The target is a bacterial YprB protein containing a ribonuclease H-like domain. Its site is a patch of helices and loops that mixes acidic and polar side chains with prolines, alanines and aromatic rings.

Target sequence: MAGKKTKEVIFDVETQKWFDEIDSENHADLGVSIVSVYSRQLDGDFTESQGQMQSFWEDEITQMWPLFQEADRVIGFNSIGFDVPVLIPYAAFPLTKLPHFDIMAKVKEVLGHRLSLDAIAKETLKRQKTETGAMGVELWKRGDKESLARLQRYCEADVAITRDIYDIGLKEKQLKYKDKWNSLRTFEVDFSYPAPDPVSQAGLF

The binder is a nanobody, and it starts as: QVQLQESGGGLVQAGGSLRLSCAASGSIVSLYAITWYRQAPGKQREWVATMSPSGSTLYASSVEGRFTLSRDNAKNTVYLQMNSLKPEDTAVYYCNLLKDRKHYWGQGTQVTVSS

Folding the sequences together gives this model.
């Protein structure tokens, strides 16, 4: 749409527990430690404005939701399979009906199999992750100021990696990884927004 | 146990004003975020406004500039002042609070804006 900017959020969730620490298979029992959210506006040529990283501890999650409710896309990596199920207890609205965009789901749609965020980041961005999800739970359990500051930086770094991969997919329409034979693979993706309804366009004067 | 009760709804002409109240049991309005939602018949529940424990406020774009949150800690009550009301504001208004991963809701108060 001419002149209208698109609102996007990119997010990642860290949990208080891992699956080996709960008696169920229910993601809602893991508990949120922190959520990091990068919010922004994009214009028609993908120029970003008002980009902001914010992090929300478990007791602050209610204050996070306005960012998601106003977004035209809610972007994550395996968010439909993990982050959204973890967040459901914290939402007073139908969280699953937000405009979720799951990069892992798009990758599986094209390749027929999944890739880790790190596998894509290494070849697409030439960046490596230095921390793991298990480390996030351990930092939360330590609970001291330094450990929690590190946990926040880790979560925000994963959001930044997710955003940068999304941007390459949106602008360059391709991503890269190395397969199990250590061969570099490039594959096409389509992260574009659906075209507007022609009737809506015809009504603008 | 947390209990919430909304009041102040009613019938008003377009352009009019109403003030809704969300009264909470105990002294909890400064400890938890209080959120207003609304639901019109046949539609999904819509976020309206949130007051944080610190007293900061956020509003949905559809109501910003027309609706104002305030609170009275002594009465354990959050208020939603609704000005310049439009027919599309017609809904049942609910207040909500999240505590220990559980949502607490009031019973709702009807707001009807006639054209």
């Amino acid at each position: 749409m001419a002149g209208k900017k698109t609102k996007e959020v990119i997010f990642d969730v860290e949990t208080q527990k891992w699956f080996d620490e709960i008696d169920s298979e229910n993601h809602a029992d893991l508990g949120v430690s922190i959520v990091s959210v990068y919010s922004r506006q994009l214009d028609g040529d993908f120029t970003e404005s008002q980009g902001q990283m914010q992090s929300f501890w478990e007791d602050e999650i209610t204050q996070m939701w306005p960012l998601f409710q106003e977004a035209d896309r809610v972007i994550g990596f395996n968010s439909i399979g993990f982050d959204v199920p973890v967040l459901i207890p914290y939402a007073a609205f139908p969280l699953t009906k937000l405009p979720h965009f799951d990069i892992m789901a798009k990758v599986k749609e094209v390749l027929g199999h999944r890739l880790s965020l790190d596998a894509i980041a290494k070849e697409t961005l030439k960046r490596q992750k230095t921390e793991t999800g298990a480390m996030g739970v351990e930092l939360w359990k330590r609970g001291d100021k330094e450990s929690l500051a590190r946990l926040q930086r880790y979560c925000e770094a994963d959001v930044a990696i997710t955003r940068d991969i999304y941007d390459i997919g949106l602008k360059e329409k391709q991503l890269k990884y190395k397969d199990k034979w250590n061969s570099l693979r490039t594959f096409e993706v389509d992260f574009s927004y659906p075209a507007p309804d022609p009737v809506s366009q015809a009504g603008l004067f | 146990q947390v209990q919430l009760q909304e009041s102040g709804g009613g019938l008003v002409q377009a352009g009019g004003s109403l003030r809704l109240s969300c009264a909470a049991s105990g002294s909890i309005v400064s400890l938890y975020a209080i959120t207003w939602y609304r639901q019109a018949p046949g539609k999904q529940r819509e976020w309206v406004a949130t007051m944080s424990p610190s007293g900061s406020t956020l509003y949905a774009s559809s109501v910003e500039g027309r609706f104002t949150l305030s609170r009275d800690n002594a009465k354990n009550t959050v208020y939603l002042q609704m000005n310049s009301l439009k027919p599309e504001d017609t809904a049942v208004y609910y207040c909500n609070l999240l505590k220990d991963r559980k949502h607490y809701w009031g019973q709702g108060t009807q707001v009807t804006v006639s054209s």

Residues are numbered sequentially along each chain, not by an antibody scheme. All structures and binding outcomes here are computed, and none has been measured.

In the starting model, the binder's CDR1 and CDR2 loops meet target Thr62, Gln63 and Pro66. Its framework lies against target Pro66, Gln69, Glu70, Ala92 and Phe93, while CDR3 reaches target Gln16, Glu58 and the stretch from Pro89 to Ala92. Each variant makes one substitution in the running best, which at first is this starting design.

If H103K goes ahead, the running best is predicted to remain by far the better binder. In CDR3, His103 hydrogen-bonds to the backbone of target Pro89 and Ala91 and rests against Ala91 and Ala92. With lysine, the binder cannot be placed reliably on the target. A flexible, charged chain is probably a poor substitute for a ring that offers both a flat surface and well-aimed hydrogen bonds.

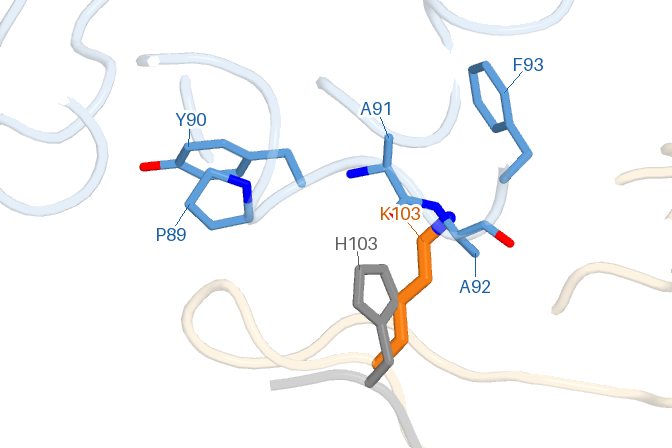
H103K is overlaid on the earlier pose, with the old side chain in gray, the new one in orange and target Pro89 to Phe93 in blue. Here and below, any dashes link polar atoms that lie close in one sampled model; the text follows the consensus of the predictions, so the two can differ.

With N96Q, the binder is expected to rank alongside the running best. Asn96 in CDR3 only grazes target Ala92, and glutamine, one methylene longer, settles against it. The closer contact brings no clear predicted benefit, so asparagine stays.

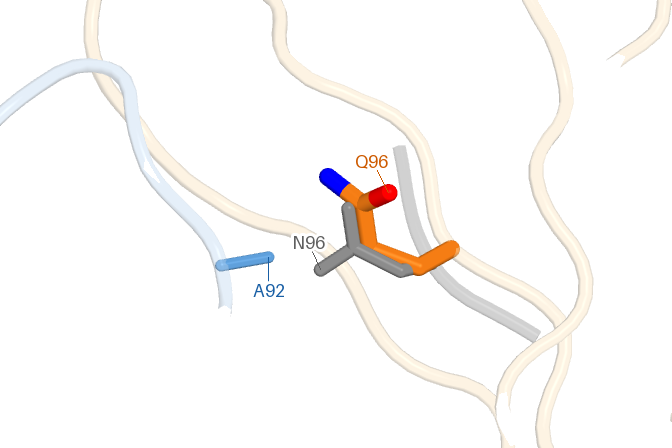
N96Q is shown beside target Ala92.

After L58R, the binder is predicted to bind more loosely. Leu58 in CDR2 lies against target Pro66, and so does arginine. Elsewhere, binder Gln44 gains contact with target Pro94, and the backbone of binder Ser61 gains a hydrogen bond to target Glu70. These contacts do not explain the decline, though a long, charged side chain may be ill suited to covering a nonpolar proline ring.

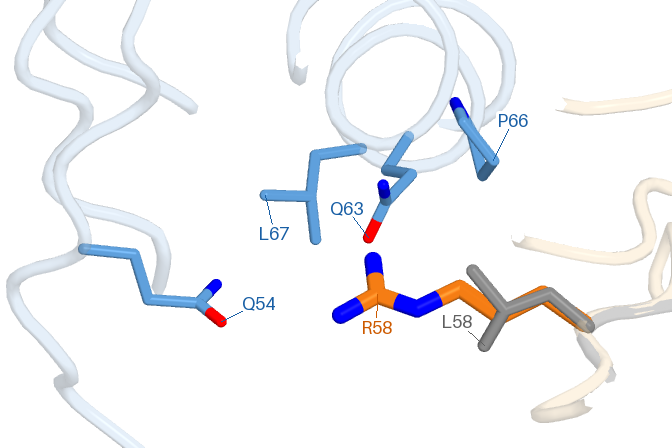
L58R is shown with target Gln54, Gln63, Pro66 and Leu67.

Basically, R101L pushes predicted binding sharply downward. Arg101 in CDR3 forms a salt bridge with target Glu58, hydrogen-bonds to target Gln16 and Tyr90, and leans on that tyrosine. Leucine could in principle cover an aromatic ring, but its side chain has no charge or hydrogen-bond donor, and the variant yields no trustworthy bound arrangement.

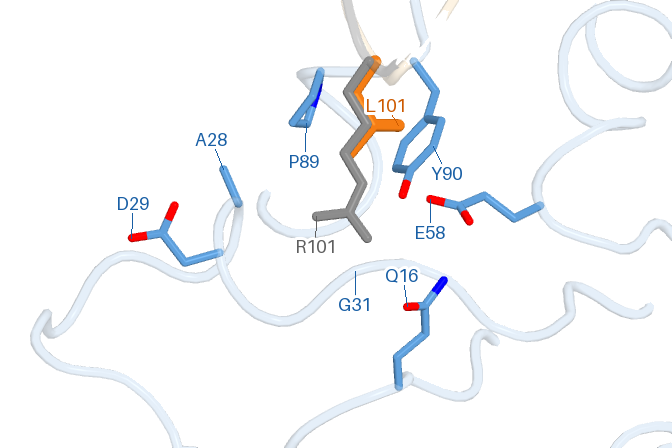
R101L is overlaid on the earlier pose near target Gln16, Glu58 and Tyr90.

If you make H103V in this binder, computed binding to the target goes far down. Valine cannot reproduce the histidine's hydrogen bonds to the backbone of target Pro89 and Ala91, and the binder's placement becomes uncertain. This short, branched side chain may also fail to cover target Ala91 and Ala92.

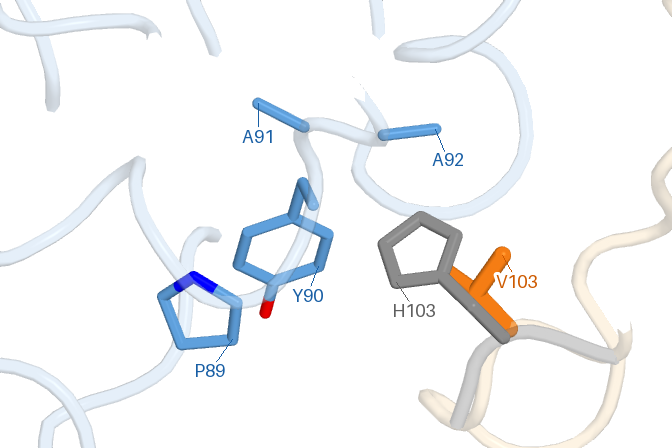
H103V is overlaid on the earlier pose beside target Pro89 to Ala92.

If R101S goes ahead, the running best is expected to be much the better binder. Serine can hydrogen-bond, but it is uncharged and probably too short to reach target Gln16, Glu58 and Tyr90 as arginine does. No dependable model of the complex emerges, which suggests that being polar is not enough here.

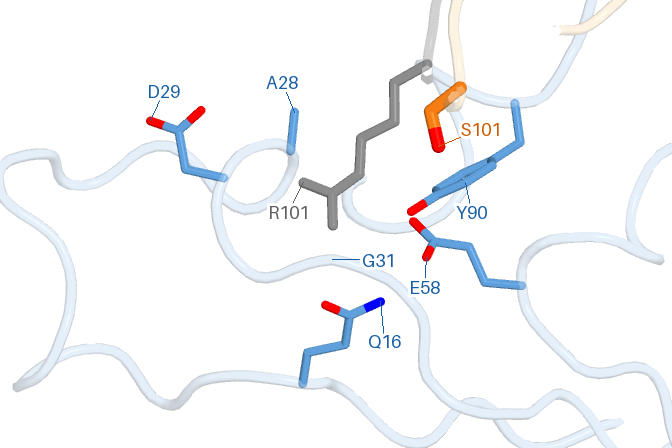
R101S is overlaid on the earlier pose near target Gln16, Glu58 and Tyr90.

With T50G, the binder is predicted to rank below the running best. Thr50 in CDR2 just brushes target Thr62, whereas glycine makes no lasting contact. The effects spread: binder Leu58 trades target Pro66 for Gln63, and binder His103 loses its hydrogen bond to target Ala91. New contacts from binder Gln44 to target Pro94 and from binder Trp47 to target Trp65 do not make up the difference. Threonine may help hold the binding face in shape, a job that flexible glycine would do poorly.

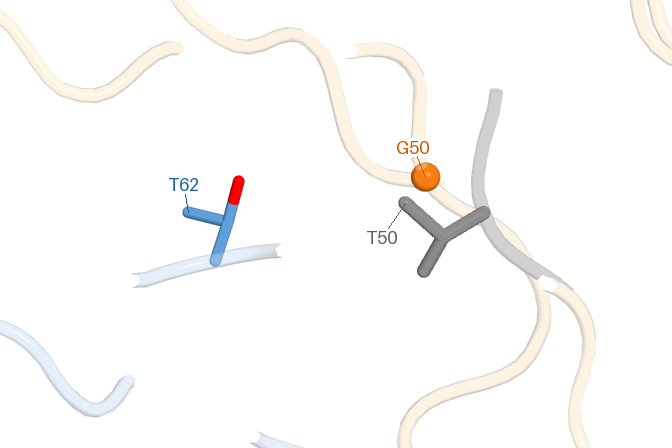
T50G is shown beside target Thr62.

After R101G, the binder is expected to bind far more loosely. Glycine removes the whole side chain that links target Gln16, Glu58 and Tyr90, and the binder finds no convincing position on the target. Extra flexibility in CDR3 could contribute, but leucine and serine fare similarly, so losing the arginine's interactions is the simpler explanation.

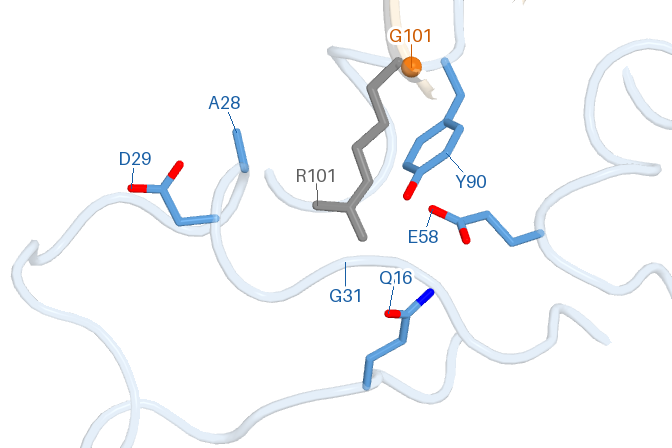
R101G is overlaid on the earlier pose near target Gln16, Glu58 and Tyr90.

Basically, R101Q pushes modelled binding steeply downward. Glutamine is fairly long and can donate hydrogen bonds, yet the bound arrangement is again unresolved. Its neutral amide cannot form a salt bridge with target Glu58. Together, the substitutions at this position suggest a need for arginine's combination of reach, charge and donors, although they do not isolate any one of these.

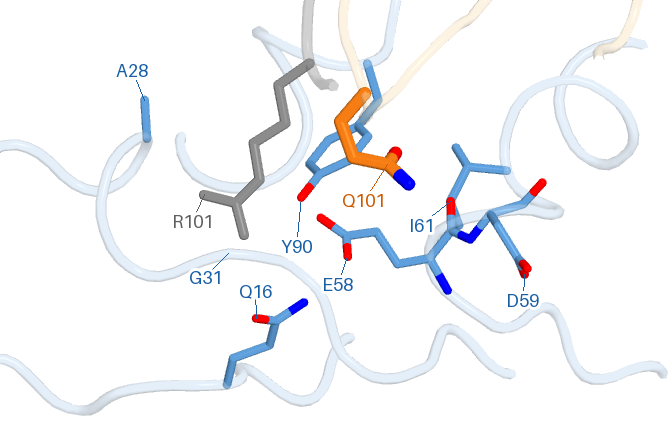
R101Q is overlaid on the earlier pose near target Gln16, Glu58, Asp59 and Tyr90.

If you make H103I, predicted binding goes down. Isoleucine keeps the contact with target Ala91 and Ala92 but gives up the histidine's hydrogen bonds, while the backbone of binder Ser61 gains one to target Glu70. The drop is smaller than with valine, perhaps because the extra carbon preserves enough nonpolar contact to seat the loop.

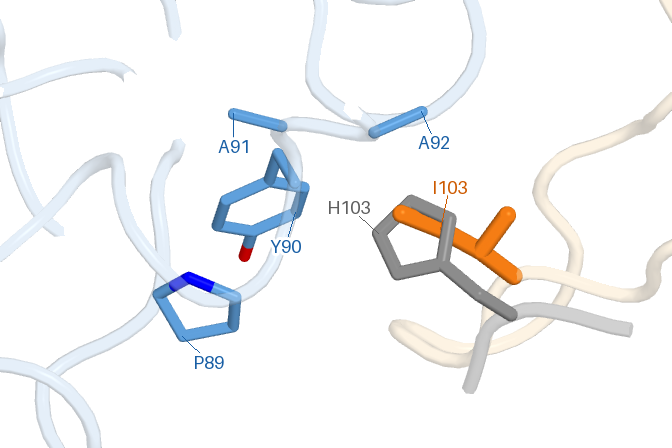
H103I is shown with target Pro89 to Ala92.

If L98E goes ahead, the running best is predicted to stay the better binder by a wide margin. Leu98 in CDR3 sits against target Tyr90, and with glutamate the complex cannot be modelled with confidence. A carboxylate is costly to strip of water beside an aromatic ring, and nearby target Glu58 may repel it as well.

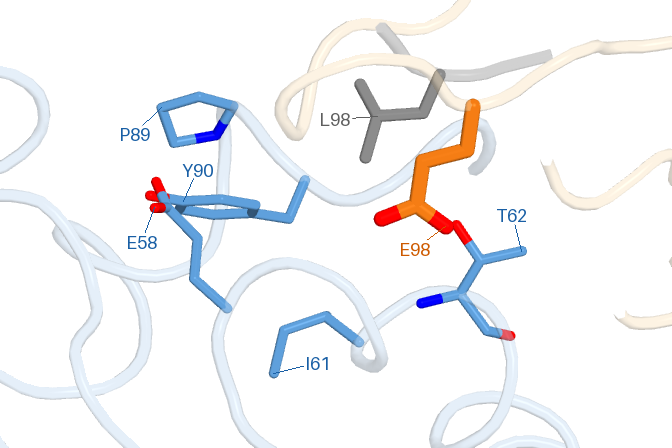
L98E is overlaid on the earlier pose near target Glu58, Thr62 and Tyr90.

With S56T, the binder is expected to rank above the running best. Neither serine nor threonine at this CDR2 position touches the target consistently, so the contacts do not account for the gain. Threonine's branched side chain might steady the loop. S56T is carried forward into the new running best.

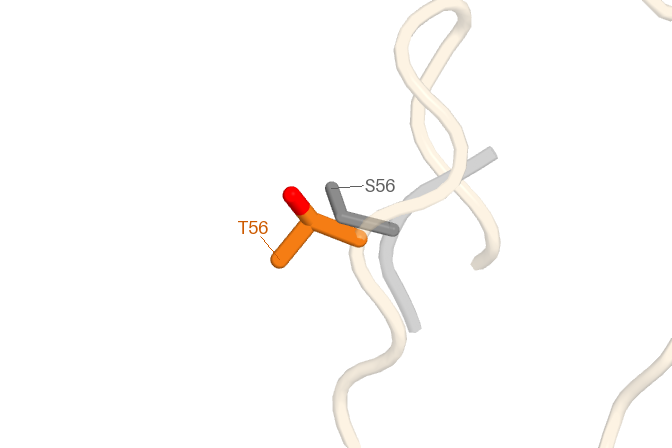
S56T is shown with no target residue close enough to draw.

After D100K, the binder is predicted to bind more loosely. Asp100 in CDR3 has no persistent partner on the target, and lysine only skims target Tyr90, so direct contacts explain little. Reversing the charge next to binder Arg101 may disturb how the loop presents that residue. Aspartate stays.

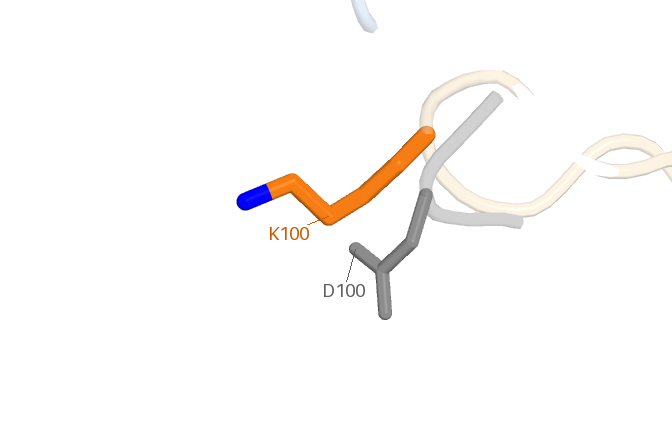
D100K is shown with no target residue close enough to draw.

Basically, H103F pushes expected binding downward. Phenylalanine lies against target Tyr90 as well as Ala91 and Ala92, but its ring lacks the nitrogens that let histidine bond to the target backbone. Like isoleucine, it costs less than valine or lysine. Nonpolar bulk appears to do only part of the histidine's job.

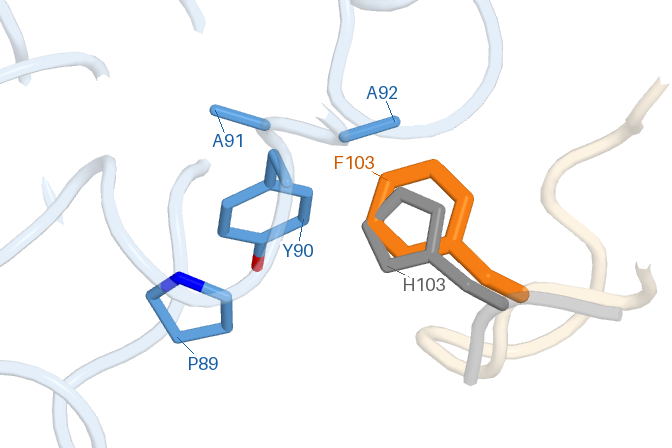
H103F is shown with target Pro89 to Ala92.

If you make T35V, computed binding to the target goes up. This CDR1 position makes only glancing contact with target Thr62 both before and after, so no new contact explains the result. Valine has nearly the shape of threonine, with a methyl in place of the hydroxyl, and may be easier to bury when the proteins meet. T35V joins S56T in the running best.

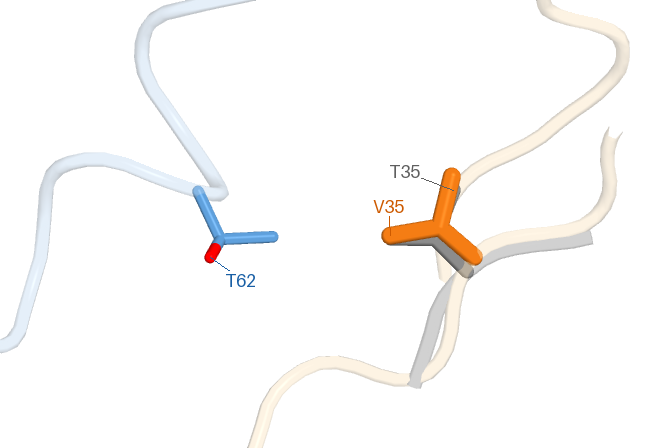
T35V is shown beside target Thr62.

If L98F goes ahead, the running best is predicted to be roughly matched as a binder. Phenylalanine rests on target Tyr90 as leucine does, but binder Arg101 no longer packs against that tyrosine. The larger ring may simply take over surface from the arginine, for no net gain. Leucine is kept.

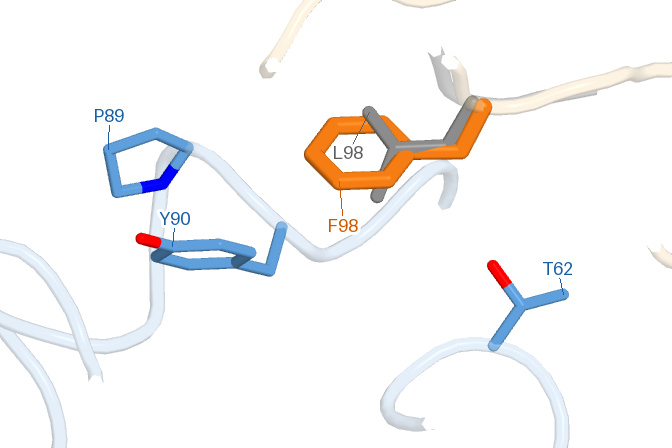
L98F is shown with target Thr62, Pro89 and Tyr90.

With L58V, the binder is predicted to rank above the running best. Valine keeps the leucine's contact with target Pro66, and binder Pro53 now meets target Gln63. A compact nonpolar side chain may let CDR2 settle closer to the helix, a reading that also fits the poorer result with long, charged arginine. L58V is carried forward.

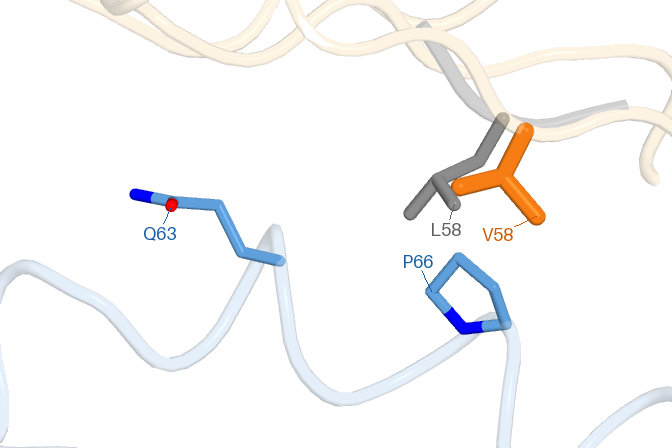
L58V is shown with target Gln63 and Pro66.

The overall best design combines T35V, S56T and L58V. It is predicted to bind far better than the starting design, and its interface is modelled with confidence.

Final sequence: QVQLQESGGGLVQAGGSLRLSCAASGSIVSLYAIVWYRQAPGKQREWVATMSPSGTTVYASSVEGRFTLSRDNAKNTVYLQMNSLKPEDTAVYYCNLLKDRKHYWGQGTQVTVSS

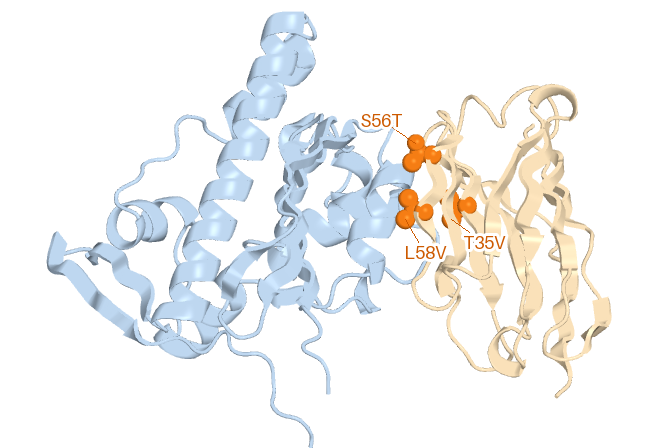
The whole final complex is shown with the target in pale blue, the binder in pale orange and the side chains from T35V, S56T and L58V as orange spheres.

Against this target, the predictions favor a binder anchored by CDR3. Position 101 calls for arginine, which ties together target Gln16, Glu58 and Tyr90. Position 103 does best with histidine, which both covers the target surface and hydrogen-bonds to the backbone of Pro89 and Ala91. Position 98 suits a hydrophobic side chain against target Tyr90, with leucine and phenylalanine about equal.

The framework supplies much of the remaining modelled interface. Binder Tyr37, Arg45 and Trp105 gather around target Ala92, binder Trp47 covers target Pro66, Gln69 and Glu70, and binder Ser61 hydrogen-bonds to that glutamate. From CDR1 and CDR2, Ala33 meets target Thr62, while Ser52 and Pro53 meet target Gln63. No variant changes these binder residues, so their preferences remain untested.

The predicted gains come from modest changes to small, branched side chains: valine at binder positions 35 and 58, and threonine at 56. The predictions argue against replacing binder Arg101 or His103, and against glutamate at 98, arginine at 58, lysine at 100 or glycine at 50. They favor keeping the polar network of CDR3 intact while refining the fit of CDR1 and CDR2.